User: What surface of its target, a bacterial DUF2853 family protein, does this 75-residue minibinder cover?

Target: MSAFADVIEKSLEQLSSVGVSADEALLTAVAKGLGPSIYNTDSSLVAASDSEELDRVKTNFLIGKLGLADGPELDAAIAETVATLKGVNRKLRVVFYYLLVKKFGKEAIYA

Starting binder: MKLTKEQAEEVKKIIEELFPGFENIEVKPHEIPEFEGYFQYEGKDSDGPHVLYASEDGKLFFRYENSDTIYELDR

Reply: It covers the target's helix and loop residues from K32 to S43, including P36 and Y39, and reaches N60, F61, R93 and Y97. All structures and binding outcomes here are computed rather than measured.

User: Binder L52, on strand 3, rests against target P36. How would L52W change the interaction?

Reply: It is predicted to weaken it greatly. No reliable bound arrangement emerges, perhaps because tryptophan is too bulky for the space beside the proline.

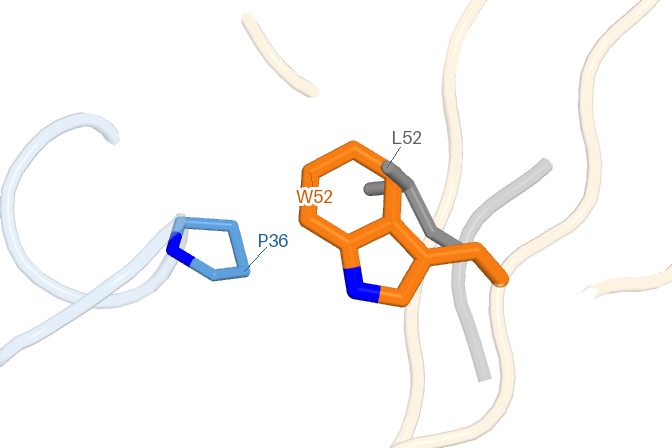
L52W beside target P36, with the old side chain gray, the new one orange and the target blue. Throughout, dashed lines are the polar contacts of just the one model drawn; a bond that most other predictions lack is treated as absent in the text.

User: The binder's last residue, R75, touches and hydrogen-bonds to target Y39. Is R75S harmful or helpful?

Reply: Roughly neutral in the prediction. Serine makes no lasting target contact, which suggests the arginine contributes little.

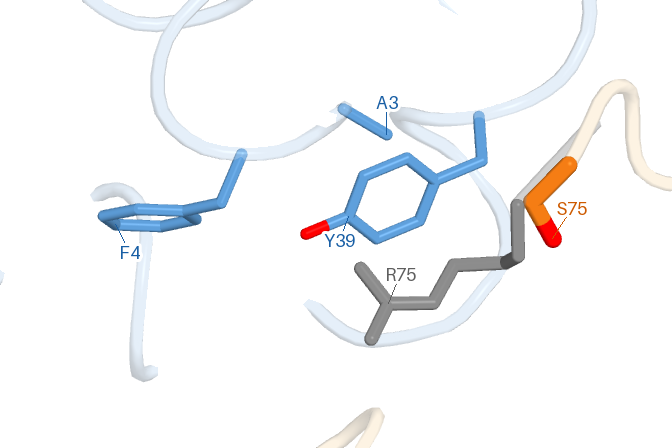
R75S with target A3, F4 and Y39.

User: Binder loop residue E72 hydrogen-bonds through its backbone to target N40. Does E72G leave binding intact?

Reply: Yes, predicted binding is essentially untouched. Glycine keeps that bond, which needs no side chain.

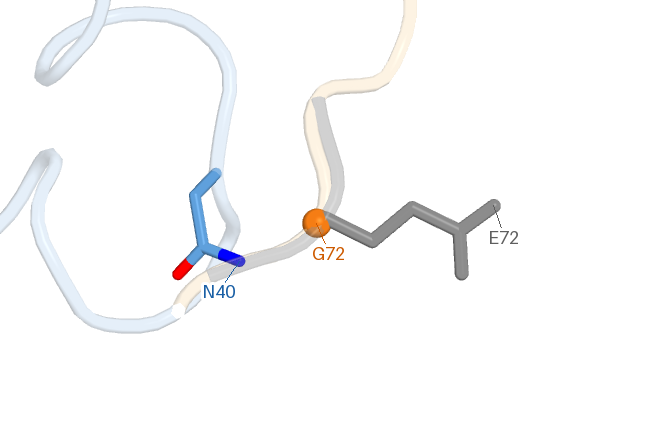
E72G with target N40.

User: Binder H50, on strand 3, lies against target P36. Is H50Y an improvement or a regression?

Reply: Neither; it is modelled on par. Tyrosine still meets P36. Nearby gains and losses may cancel: binder F22 reaches that proline, for instance, while binder F19 leaves it.

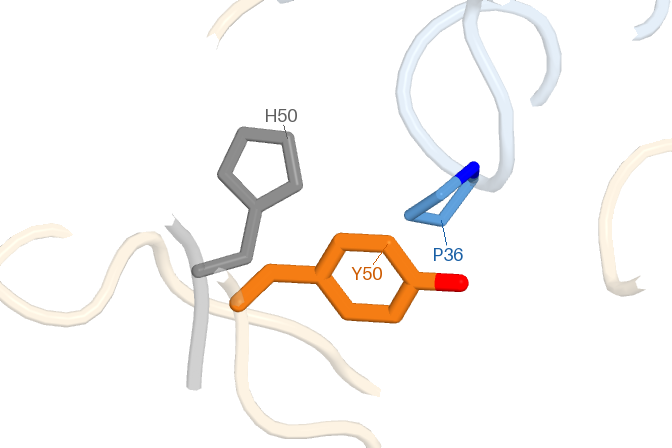
H50Y with target P36.

User: Does R75D, replacing the arginine against target Y39 with an acid, bind more tightly than the running best?

Reply: No, computed binding is essentially unchanged. Aspartate only grazes target A3, so charge seems unimportant at this terminus.

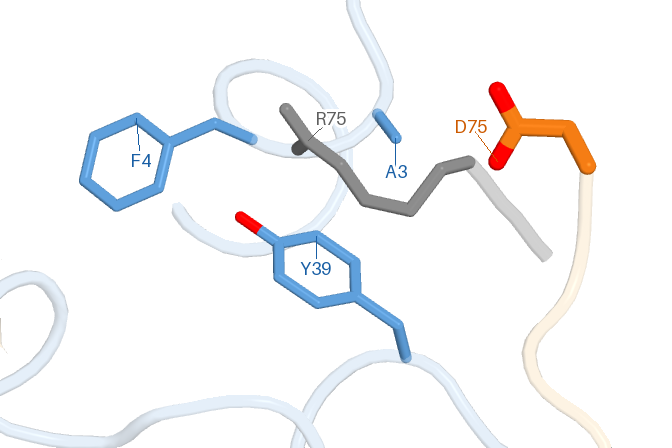
R75D with target A3, F4 and Y39.

User: Binder loop residue G48 just brushes target N60. Does G48L gain or lose affinity?

Reply: It is expected to lose a great deal, and no dependable complex is predicted. The loop may need glycine's small size or backbone freedom.

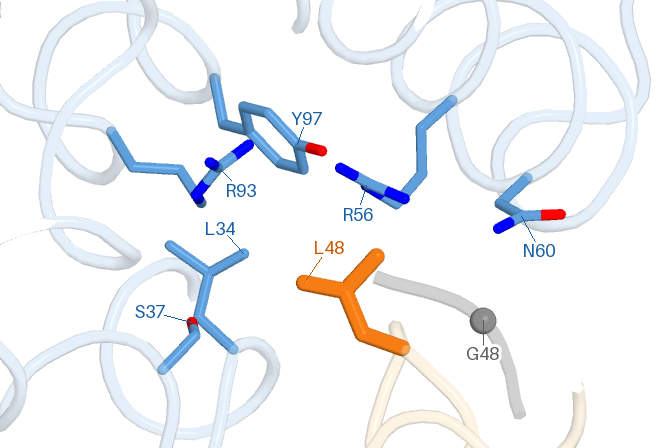
G48L with target residues including N60, R93 and Y97.

User: Binder loop residue L73 sits against target P36 and Y39. What would L73I do to the interaction?

Reply: It is predicted to strengthen it, and this candidate becomes the running best. Isoleucine touches the same residues, so the contacts don't explain the gain; its branching may simply fit better.

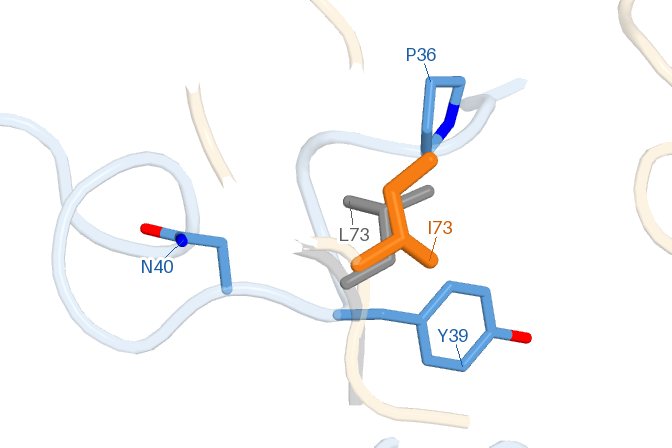
L73I with target P36, Y39 and N40.

User: Does L52R, replacing the leucine against target P36, help or harm the complex?

Reply: It harms it severely in the prediction, leaving no trustworthy placement. Like tryptophan, arginine probably overfills a leucine-sized space, and it also brings charge to a nonpolar contact.

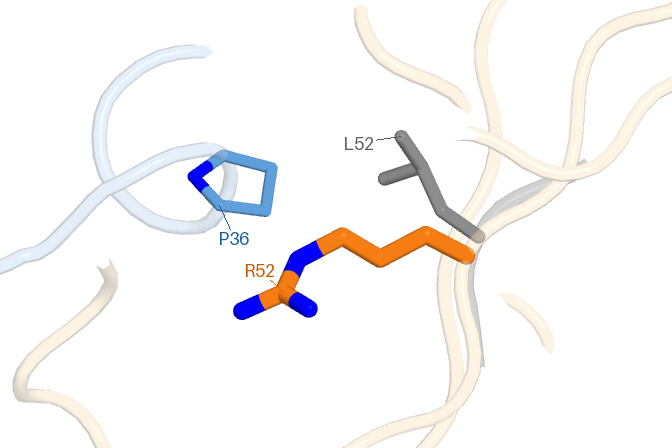
L52R with target P36.

User: Binder loop residue D45 touches target L34 and G35 and hydrogen-bonds to the latter's backbone. Does binding hold up with D45E?

Reply: No, predicted binding is impaired. Glutamate adds contact with target P36 and bonds to S37 instead of G35, while binder D47 loses its bond to target Y97. The extra length may disturb the loop's fit.

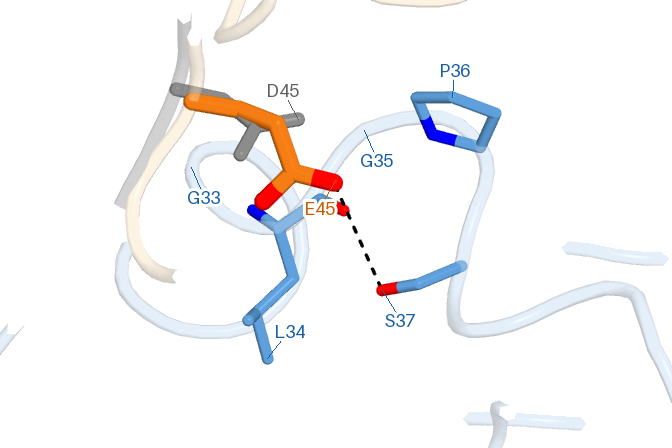
D45E with target G33 through S37.

User: Is D45T, at that same aspartate against target L34 and G35, a step forward or back?

Reply: A predicted step forward, and it joins L73I in the running best. Threonine touches only target L34, giving up the G35 bond. A short, uncharged side chain may be easier to bury beside that leucine.

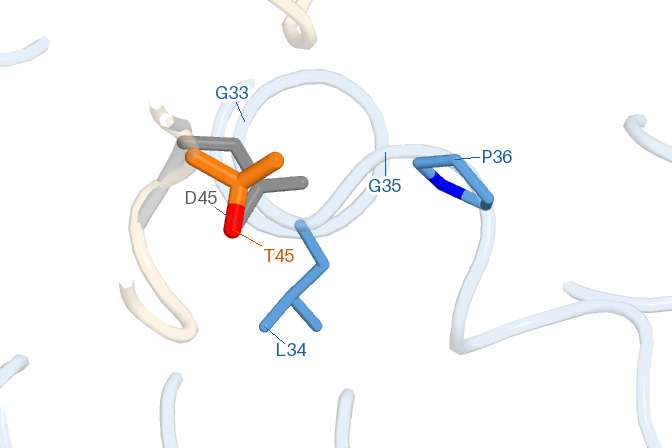
D45T with target G33 through P36.

User: Binder loop residue Y71 lies across target N40, D42 and S43. Does Y71T tighten binding?

Reply: No, modelled binding is weaker. Threonine reaches only N40, and is probably too short to cover this target loop as the ring does.

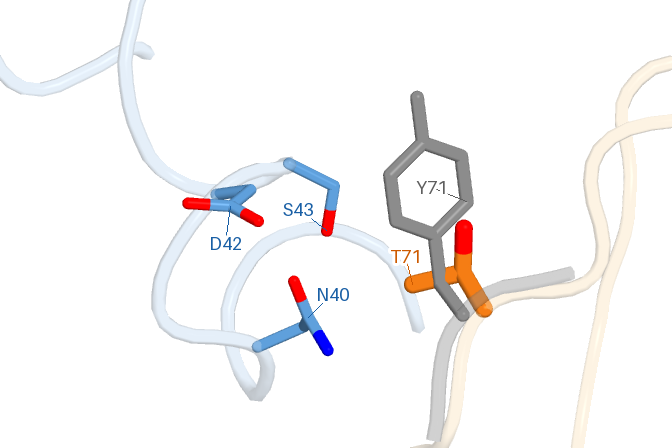
Y71T with target N40, D42 and S43.

User: Binder loop residue S46 touches target F61 and K65, and both its backbone and side chain hydrogen-bond to the backbone of target G33. Does S46W gain or lose affinity?

Reply: It loses predicted affinity. Tryptophan keeps the backbone bond and spreads onto target A29 and V30, but the side-chain bond disappears. The added surface apparently cannot replace a well-placed hydroxyl.

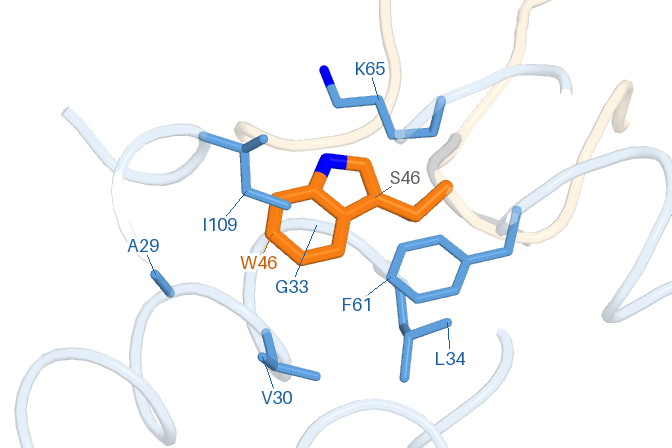
S46W with target residues including A29, V30, G33, F61 and K65.

User: Binder F62, on strand 4, meets target P36, S37 and S43. How would F62L affect the interaction?

Reply: It is expected to make little difference. Leucine loses S43 but keeps P36 and S37, which may be enough. The running best retains phenylalanine.

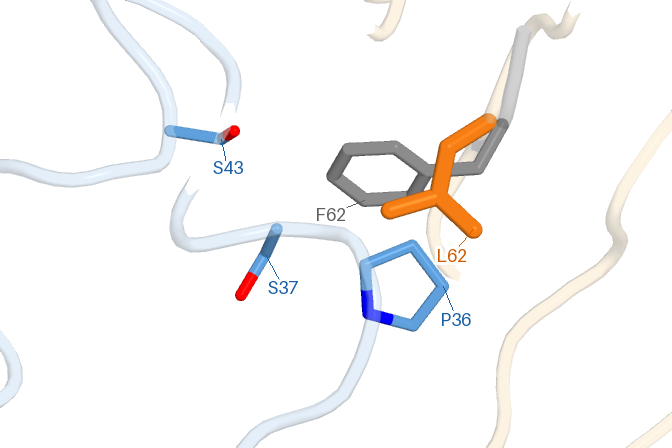
F62L with target P36, S37 and S43.

User: Is G48Y, at the loop glycine that skims target N60, helpful or harmful?

Reply: Very harmful by prediction, with no convincing bound structure. Together with the leucine result, this suggests the loop cannot accommodate bulk here.

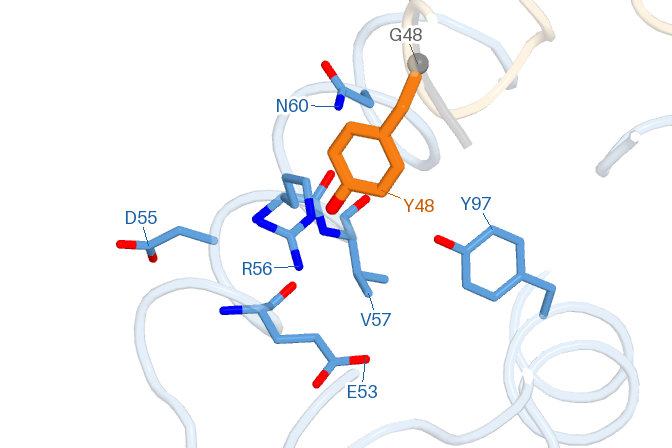
G48Y laid onto the earlier design's pose, with target residues including R56, N60 and Y97.

User: Binder R75 still leans on target Y39. Does R75V preserve binding?

Reply: Yes, computed binding stays about the same. Valine also touches Y39, but the serine and aspartate candidates suggest that contact is dispensable. Arginine stays.

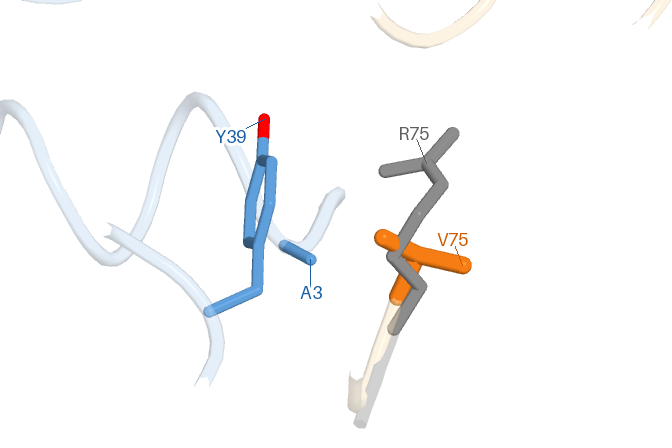
R75V with target A3 and Y39.

User: Binder loop residue G21 shares a backbone hydrogen bond with target K32. Is G21Y an improvement or a regression?

Reply: A predicted regression. Tyrosine lies against target K32 and G33, but the bond is lost and binder P20 leaves K32. Glycine probably lets the backbones approach closely.

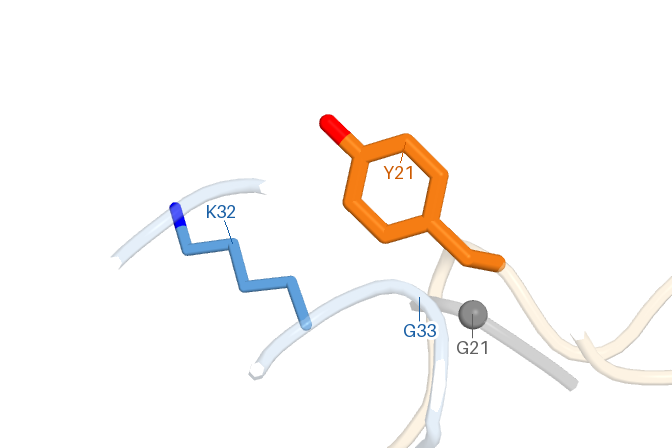
G21Y with target K32 and G33.

User: Binder I73 contacts target P36 and Y39. Does I73W bind more tightly than the running best?

Reply: No, predicted binding is far weaker. Tryptophan touches both, but binder D74 loses its backbone bond to target Y39, among other shifts. The large ring may push the binder's tail out of position.

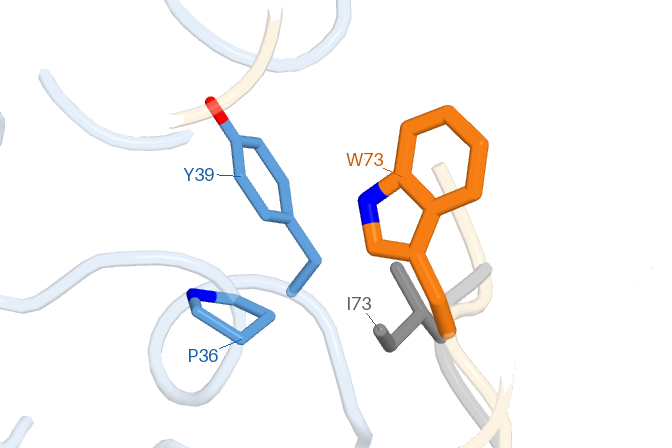
I73W with target P36 and Y39.

User: Binder loop residue H30 has no persistent contact with the target. Does H30S raise or lower affinity?

Reply: It raises predicted affinity and is carried forward. Serine makes no persistent contact either. Binder H50 shifts from target P36 to S37, and binder Y64 leaves target R56, but neither clearly explains the gain.

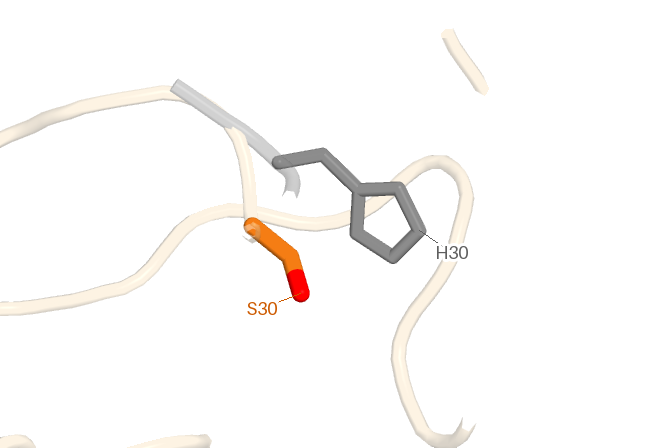
H30S, with no target residue close enough to draw.

User: With binder H50 now against target S37, how would H50Y change the interaction?

Reply: Here it is predicted to weaken it. Tyrosine touches target P36 and S37 and hydrogen-bonds to S37, while binder D47 loses its bond to that serine and binder L52 leaves the proline. The same change is neutral in the starting binder, so its cost probably depends on the surrounding sequence.

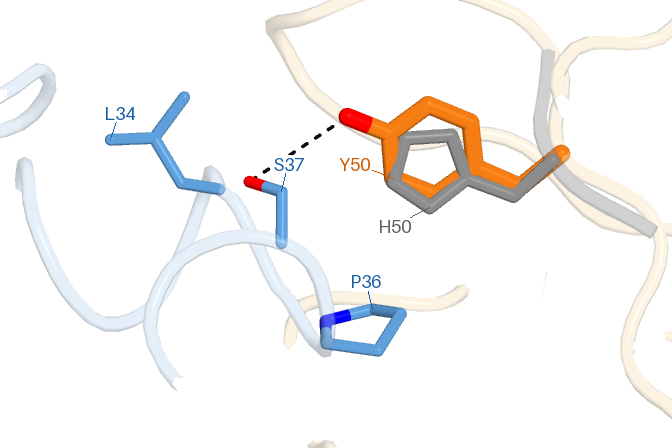
H50Y with target L34, P36 and S37.

User: Which candidate is best overall?

Reply: L73I+D45T+H30S, whose predicted binding is far better than the starting binder's.

Its sequence: MKLTKEQAEEVKKIIEELFPGFENIEVKPSEIPEFEGYFQYEGKTSDGPHVLYASEDGKLFFRYENSDTIYEIDR

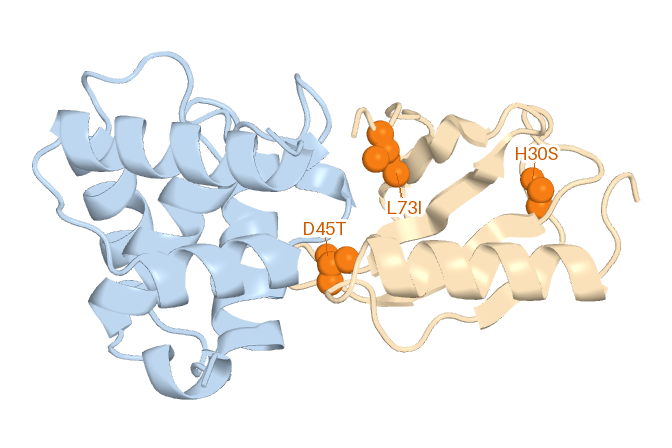
The whole final complex, with the target pale blue, the binder pale orange and the side chains changed by L73I+D45T+H30S as orange spheres.

User: What does this target want from a binder?

Reply: The predictions favor closely fitted nonpolar side chains around target P36, supplied by binder F19, L52, F62 and I73, with F19 and I73 also meeting target Y39. Leucine suits position 52, isoleucine beats leucine at 73, and 62 accepts phenylalanine or leucine. Binder Y71 offers a broad ring to target N40, D42 and S43.

Beside target G33 and L34, they favor small polar residues, threonine at binder position 45 and serine at 46. Binder D47 forms a salt bridge with target R93 and hydrogen-bonds to target S37 and Y97, though no candidate tests it directly. Backbone bonds from binder G21, E72 and D74 reach target K32, N40 and Y39 respectively, while the side chains at 72 and 75 seem to matter little. Away from the interface, serine is preferred to histidine at binder position 30, for unclear reasons.

The predictions disfavor bulk in place of binder G21 or G48, tryptophan at 46, 52 or 73, arginine at 52, a longer acid at 45, a short side chain at 71 and, in the final sequence, tyrosine at 50. On this surface, a larger side chain that touches more of the target often fares worse than a small one that fits.